Engineer: The target is a bacterial BrnT family toxin.

Target sequence: MRYQFDWNPQKEQQNIRKHGISFRQAATIFRDPNQLSIYDQAHSKYEDRWITIGLDNTGVLRVVVHTFEEIDKFSCKIRIISARKATNNEARQYQKDH

Starting minibinder sequence: MTEEELRAKAKKIMRAYFILNGGSSLPLSPEQEKLAEKLAKEIKKSMEKEPGKGRVKVEVEDGDKIYIFKVTREFLEQ

Modelled complex:
């Protein structure tokens, strides 16, 4: 799967201030073969919003809110909206299930 | 992949769904177990419909609520 990432730079700066992670770093979770994406139906009225949990390239478990648009069978576009570290409860359940 | 293995993967997906939404992942309630079995059937259908696709998108209906997931084929085939 080929990924095209984008994001609002101002939202990225807010995320760095609040959560200590850039969206460039958060994007690396999409290389985690054990990633899991859940459709956020409550926030998907005008665009498809998803929540993805996965390990970033430094081994930290992240929860990322993003859009998803399939371009073709082999490529997609992802706009990152927010990213945070998984809670201890989320991490325990992710590790126990994987 | 056996039906038992697929059911186990579906339970893992359902547990992750509920923990990300602030719920408990263990033990699954009888209703959550029923959803996991529906999810297992939908995973099988999706994998057969789009063989070789690197991600499997699956939808499960439960009353008025629709659960939608995406997982890698690699996760499912472990």
């Amino acid at each position: 799967m080929r990924y095209q990432f984008d994001w609002n730079p101002q939202k990225e700066q807010q995320n760095i201030r609040k959560h200590g992670i850039s969206f460039r770093q958060a994007a690396t979770i999409f290389r985690d073969p054990n990633q899991l994406s859940i459709y956020d139906q409550a926030h998907s009225k005008y665009e498809d919003r998803w929540i993805t949990i996965g390990l970033d390239n430094t081994g930290v478990l992240r929860v990322v809110v993003h859009t998803f648009e399939e371009i073709d069978k082999f490529s997609c576009k992802i706009r990152i909206i927010s990213a945070r570290k998984a809670t201890n409860n989320e991490a325990r359940q992710y590790q126990k299930d994987h | 992949m056996t039906e038992e293995e697929l059911r186990a993967k579906a339970k893992k997906i359902m547990r992750a769904y509920f923990i990300l939404n602030g719920g408990s992942s263990l033990p699954l309630s009888p209703e959550q177990e029923k959803l996991a079995e529906k999810l297992a059937k939908e995973i099988k259908k999706s994998m057969e419909k789009e063989p070789g696709k690197g991600r499997v998108k699956v939808e499960v209906e439960d009353g008025d609520k629709i659960y939608i997931f995406k997982v890698t084929r690699e996760f499912l085939e472990q």

Analyst: Every structure, gain, loss and neutral effect described here is a computational estimate rather than a measurement.

Engineer: The first step is L20K/T72W. What do those binder residues touch?

Analyst: Leu20, in helix 1, rests against target Ile38, Ile53, Val63 and Glu90. Thr72, in strand 2, touches target Pro33 and Gln35 and hydrogen-bonds to the Pro33 backbone. The pair is predicted to diminish binding greatly, and no reliable pose emerges. Burying a charge and crowding a small site are both plausible causes.

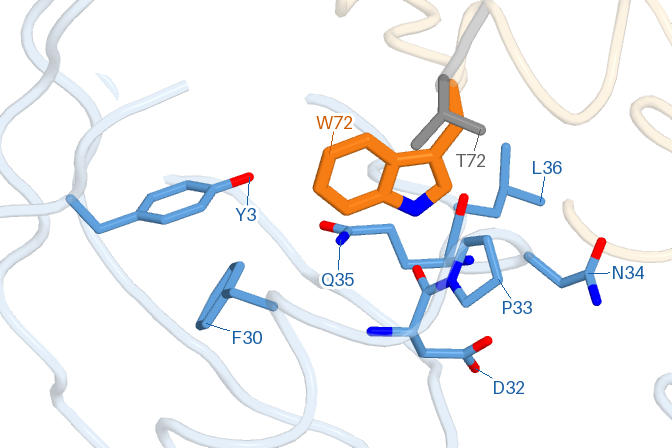
T72W overlaid on the earlier pose near target Pro33 and Gln35, with the old side chain gray, the new one orange and target residues blue. Only one of the repeated predictions is pictured each time, with dashes for its possible hydrogen bonds; only those that persist from model to model count as bonds in the text.

Engineer: What about R15W?

Analyst: Arg15, in helix 1, forms a salt bridge with target Asp97. The predicted effect is neutral, so the starting design remains the baseline. Tryptophan lies against target Glu90 and Gln93, while binder Lys12 gains contact with target Tyr94, perhaps offsetting the lost bridge.

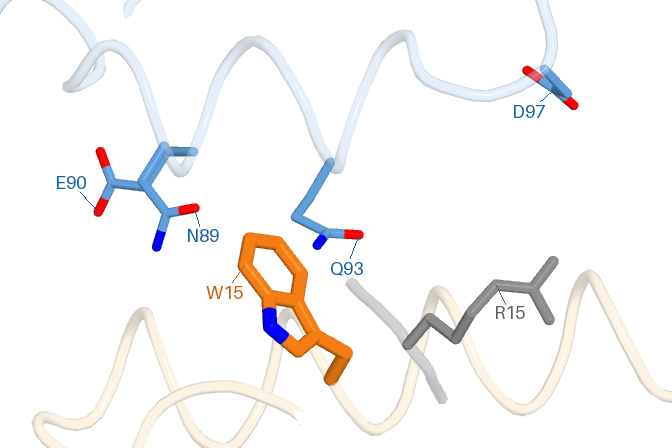
R15W beside target Glu90, Gln93 and Asp97.

Engineer: And E74I/F75N, in helix 3?

Analyst: Glu74 leans on target Pro33, and Phe75 grazes target Pro33, Asn34 and His98. The calculation strongly disfavors this pair and gives no trustworthy pose. Such light contacts hardly explain the loss, though Phe75 may also support the binder's own fold.

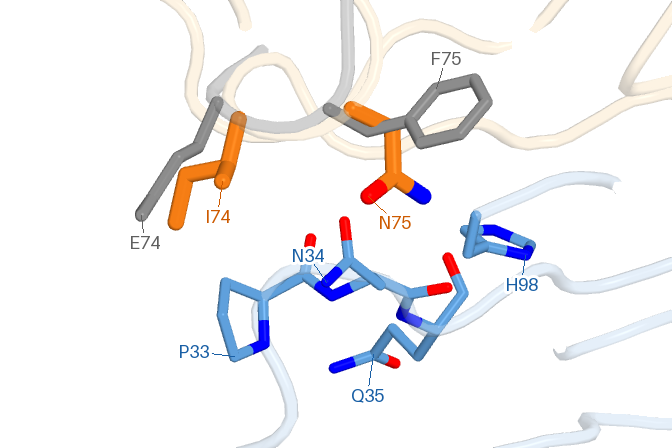
E74I/F75N overlaid on the earlier pose near target Pro33, Asn34 and His98.

Engineer: How does L26V/F75I fare?

Analyst: Loop residue Leu26 touches target Lys96, and Phe75 has those same light contacts. The predicted effect is negative, with the pose uncertain. Both steps that replace Phe75 lose ground, hinting that its ring matters, but neither isolates it.

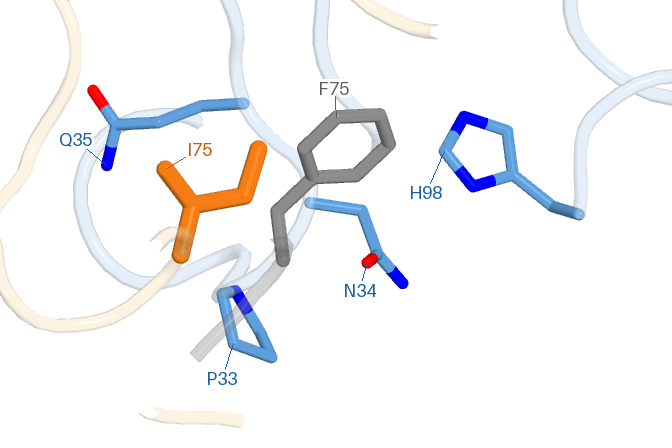
F75I near target Pro33, Asn34 and His98.

Engineer: What does T72Y do alone?

Analyst: It replaces the threonine bonded to the target's Pro33 backbone, and is predicted to diminish binding sharply. No dependable pose results. Together with the step containing T72W, this suggests there is too little room for an aromatic ring.

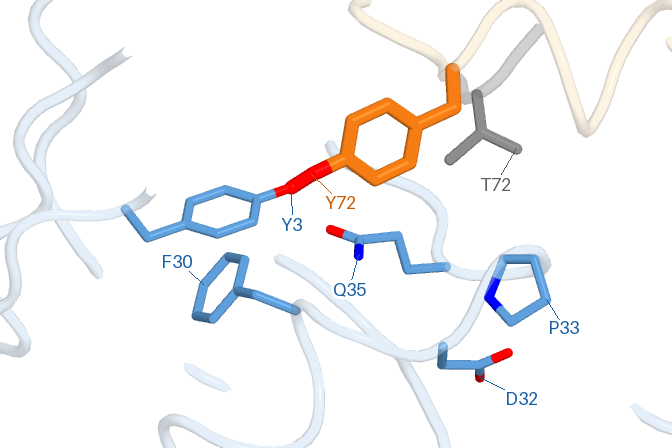
T72Y near target Phe30, Pro33 and Gln35.

Engineer: And I68V, in strand 2?

Analyst: Ile68 pairs its backbone with target Tyr39 and contacts both that residue and Trp50. Predicted binding is about unchanged, and the baseline stays. Valine keeps all these contacts, so isoleucine's extra carbon appears dispensable.

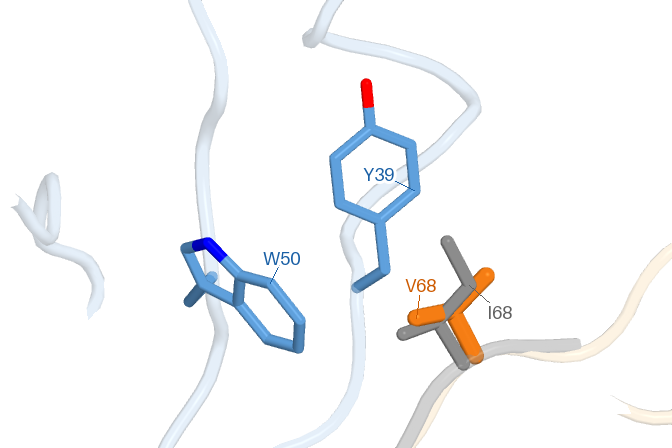
I68V beside target Tyr39 and Trp50.

Engineer: What happens with R15Y/S25N?

Analyst: Arg15 bridges to target Asp97, and loop residue Ser25 hydrogen-bonds to target Gln93. The calculation is indifferent, so neither mutation is kept. Tyr15 now touches Gln93, and Asn25 bonds to target Asn89, apparently an even trade of surface contacts.

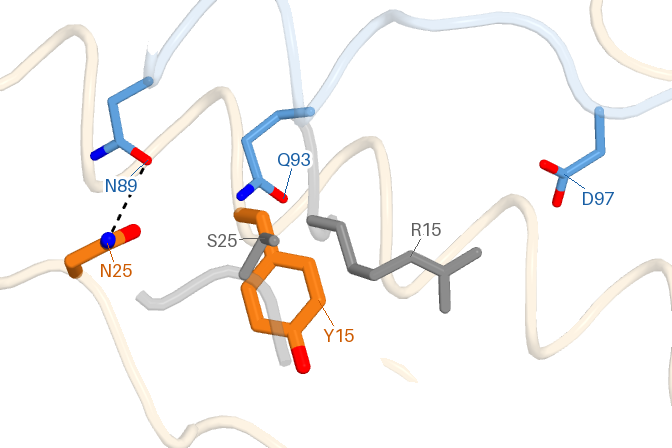
R15Y/S25N near target Asn89, Gln93 and Asp97.

Engineer: What about I19T/I68R?

Analyst: Ile19, in helix 1, meets target Asn89, Glu90 and Gln93, while Ile68 sits on target Tyr39 and Trp50. The pair is predicted to boost binding and becomes the baseline. Thr19 still touches Asn89 and Glu90, Arg68 keeps the Tyr39 backbone bond, and binder Lys12 gains a salt bridge to target Asp97. Threonine may suit its polar neighbors, and arginine the acidic stretch after Tyr39, but their shares cannot be separated.

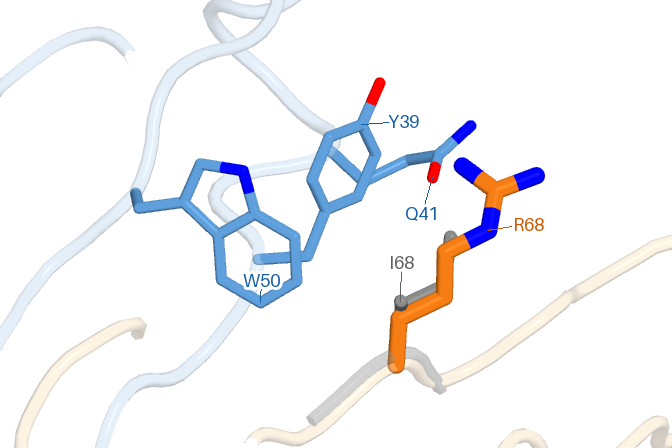
I68R beside target Tyr39, Gln41 and Trp50.

Engineer: From there, how does R15G/R68E compare?

Analyst: In this baseline Arg15 hydrogen-bonds to target Gln93, and Arg68 pairs with target Tyr39. The step is disfavored by the calculation and dropped. Glu68 preserves the pairing, but Gly15 scarcely reaches Gln93, and binder Lys12 loses its salt bridge. Glycine may loosen the helix, or the more negative charge may suit the target poorly.

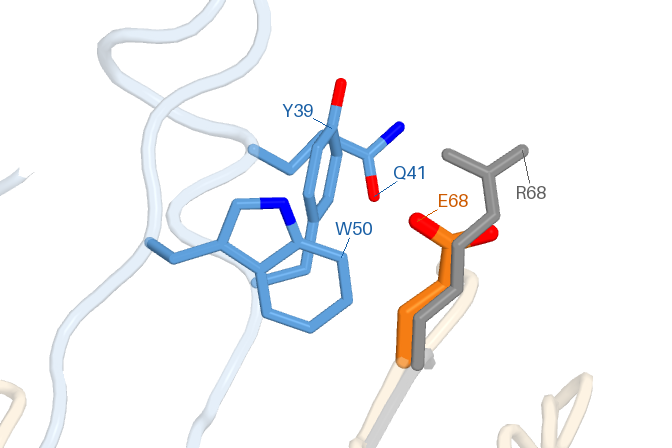
R68E beside target Tyr39, Gln41 and Trp50.

Engineer: And A16S/E74Q?

Analyst: Ala16, in helix 1, brushes target Leu36, Ile38 and Gln93, while Glu74 touches target Pro33 and Asn34. The predicted effect is neutral, leaving the baseline alone. Ser16 makes only faint contact and Gln74 stays on Pro33, so the charge at position 74 seems unnecessary.

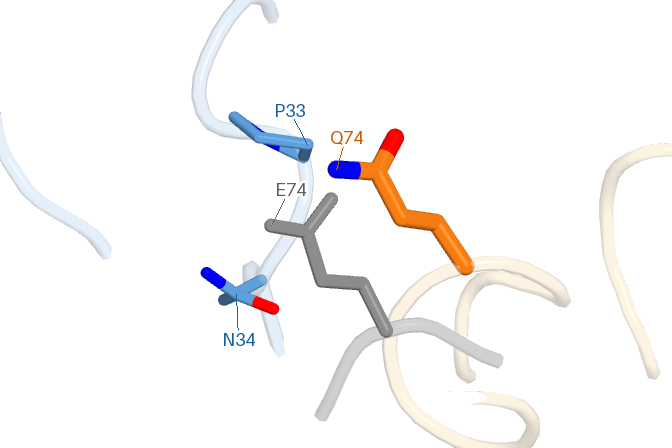
E74Q next to target Pro33 and Asn34.

Engineer: What does R55I do in strand 1?

Analyst: Arg55 hydrogen-bonds to target Tyr3 and Gln35. The mutation is predicted to boost binding greatly and joins the baseline. Ile55 settles against target Met1, binder Pro51 gains a backbone hydrogen bond to target Lys73, and binder Arg15 bridges to Asp97 again. A compact hydrophobic side chain probably fits this patch better and lets the neighboring loop approach.

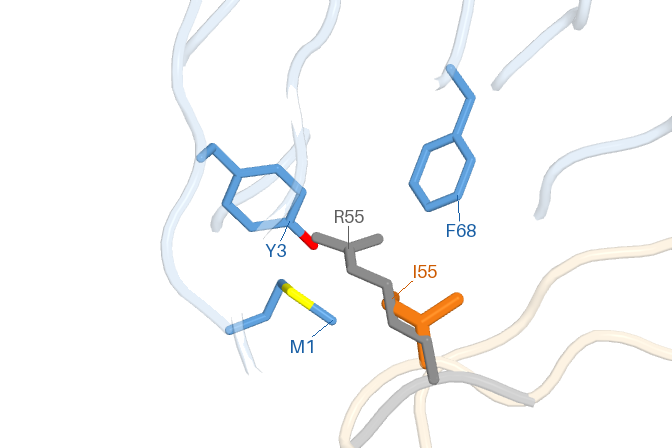
R55I near target Met1, Tyr3 and Phe68, with the old binder overlaid on the new pose.

Engineer: And K70L, in strand 2?

Analyst: Lys70 pairs its backbone with target Ser37 and lies across target Trp50 and Phe68. The predicted effect is positive, and the mutation is carried forward. Leucine retains those contacts, while binder Gly54 pairs with the target's Lys73 backbone and Ile55 reaches target Tyr3. Leucine likely covers the aromatic rings without the cost of partly burying a charge.

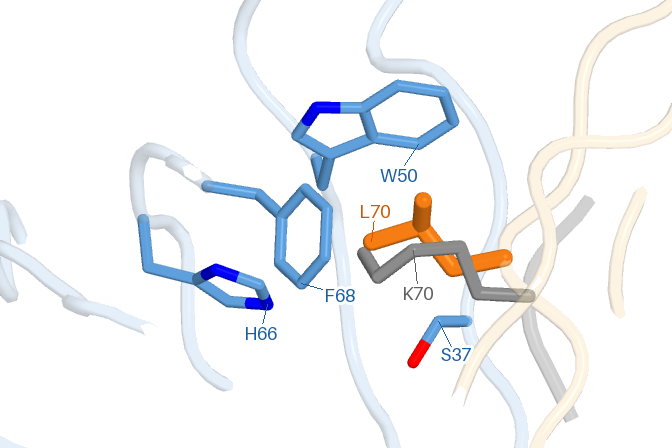
K70L among target Ser37, Trp50, His66 and Phe68.

Engineer: How about L20W/I55R?

Analyst: Leu20 nestles among target Ile38, Ile51, Ile53, Val63 and Glu90, and Ile55 covers target Met1, Tyr3 and Phe68. The calculation heavily disfavors the pair, so the baseline holds. Trp20 bonds to Glu90 but no longer reaches Ile51 or Val63, and Arg55 trades Tyr3 for a bond to target Gln35. Undoing R55I probably explains much of the loss, and tryptophan may also be too bulky for the pocket.

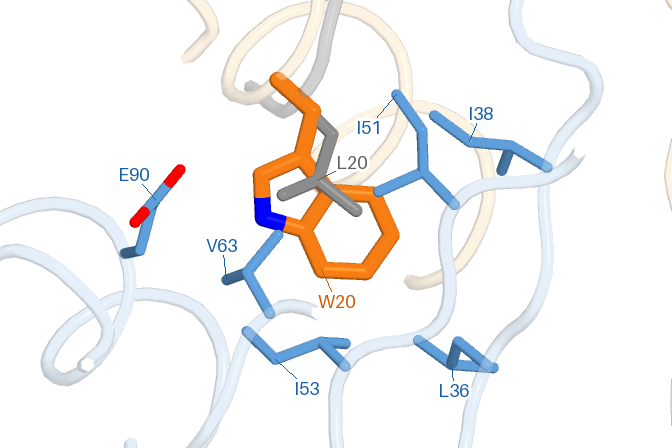
L20W among target Ile38, Ile51, Ile53, Val63 and Glu90.

Engineer: What comes of P27D?

Analyst: Pro27 sits in a loop without lasting target contact. Predicted binding stays level, and the mutation is not retained. Asp27 forms a salt bridge with target Lys96, but binder Leu26 loses its contact with that lysine. Exposed salt bridges often add little because water competes for both charges.

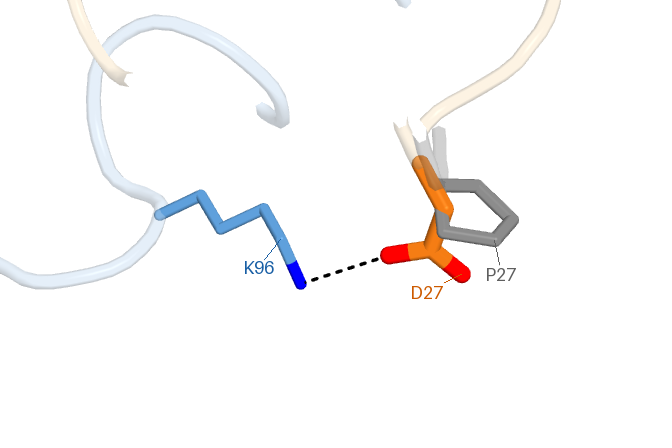
P27D beside target Lys96.

Engineer: And I13F, in helix 1?

Analyst: Ile13 now only skims target Leu36 and Ile38. The predicted effect is neutral, so isoleucine stays. Phenylalanine makes firmer contact with Leu36, apparently too little to matter alone.

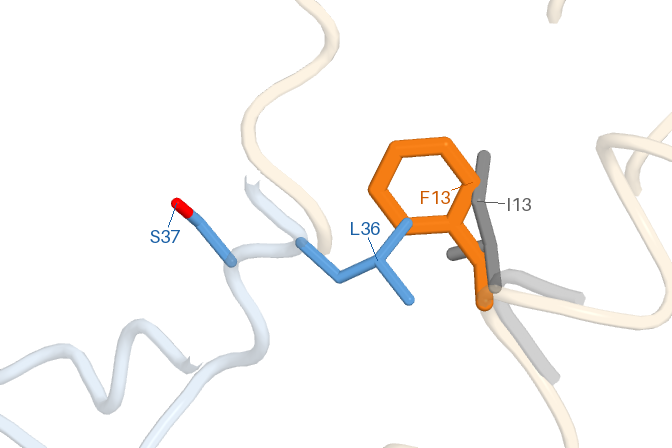
I13F near target Leu36 and Ser37.

Engineer: What about I13Y/L26G?

Analyst: Ile13 has those same faint contacts, and Leu26 rests on target Gln93 and Lys96. The pair is favored by the calculation and enters the baseline. Tyr13 meets target Leu36, while Gly26 gives up most of its contact. The backbones of binder Ser24 and Ser25 now bond to target Asn89 and Gln93, and Arg15 swaps its salt bridge for a bond to the target's Lys96 backbone. Since I13F is neutral, a more flexible loop is an appealing explanation, though tyrosine's hydroxyl could contribute.

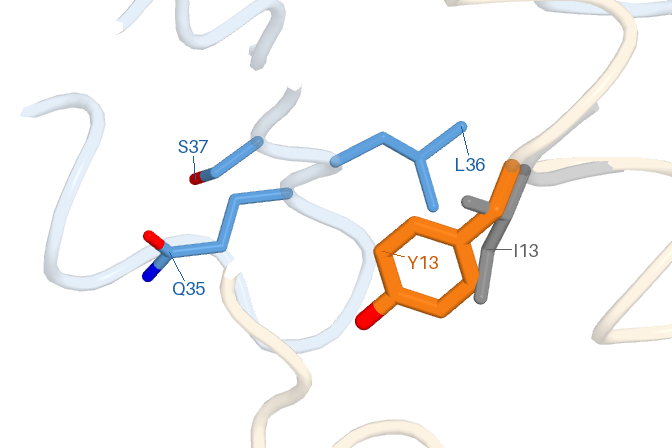
I13Y near target Gln35, Leu36 and Ser37.

Engineer: How does K11M/A16S fare, in helix 1?

Analyst: Lys11 has no persistent target contact, and Ala16 touches target Leu36. The calculation shows no real preference, so neither mutation is adopted. Met11 also stays clear of the target, and Ser16 only grazes target Leu36, Ile38 and Ile53. Serine again seems small enough to be tolerated.

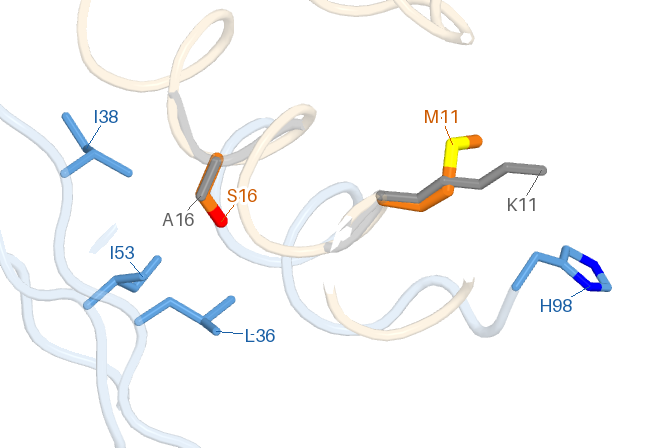
K11M/A16S with target Leu36, Ile38, Ile53 and His98.

Engineer: Which design is best overall?

Analyst: The one carrying I13Y/I19T/L26G/R55I/I68R/K70L, which the calculation favors far above the start.

Its sequence: MTEEELRAKAKKYMRAYFTLNGGSSGPLSPEQEKLAEKLAKEIKKSMEKEPGKGIVKVEVEDGDKIYRFLVTREFLEQ

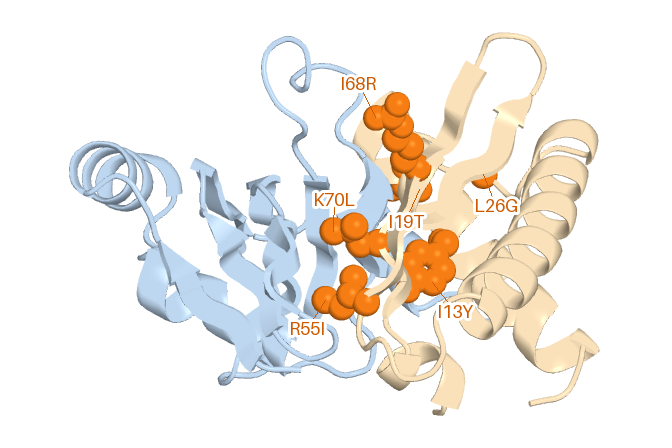
The final complex, with the target pale blue, the binder pale orange and side chains that differ from the start as orange spheres.

Engineer: What does this target want from a binder?

Analyst: The predictions favor a strand whose backbone pairs with target Ser37 and Tyr39 through binder positions 70 and 68, surrounded by aliphatic side chains. The clearest cases are Ile55 against target Met1, Tyr3 and Phe68, and Leu70 against target Trp50 and Phe68. Leu20 fills the hydrophobic pocket around target Ile38 and Ile53, although its replacements appear only alongside other mutations.

At the edges, the predictions favor Thr19 together with Arg68, and Tyr13 together with Gly26, whose loop hydrogen-bonds to target Asn89 and Gln93. Exchanging surface contacts or adding an exposed salt bridge makes little computed difference. The predictions argue against an aromatic ring in place of Thr72 and against positive charges at 55 and 70. Less certainly, they disfavor charge or extra bulk at 20, losing Phe75, and combining glycine at 15 with glutamate at 68.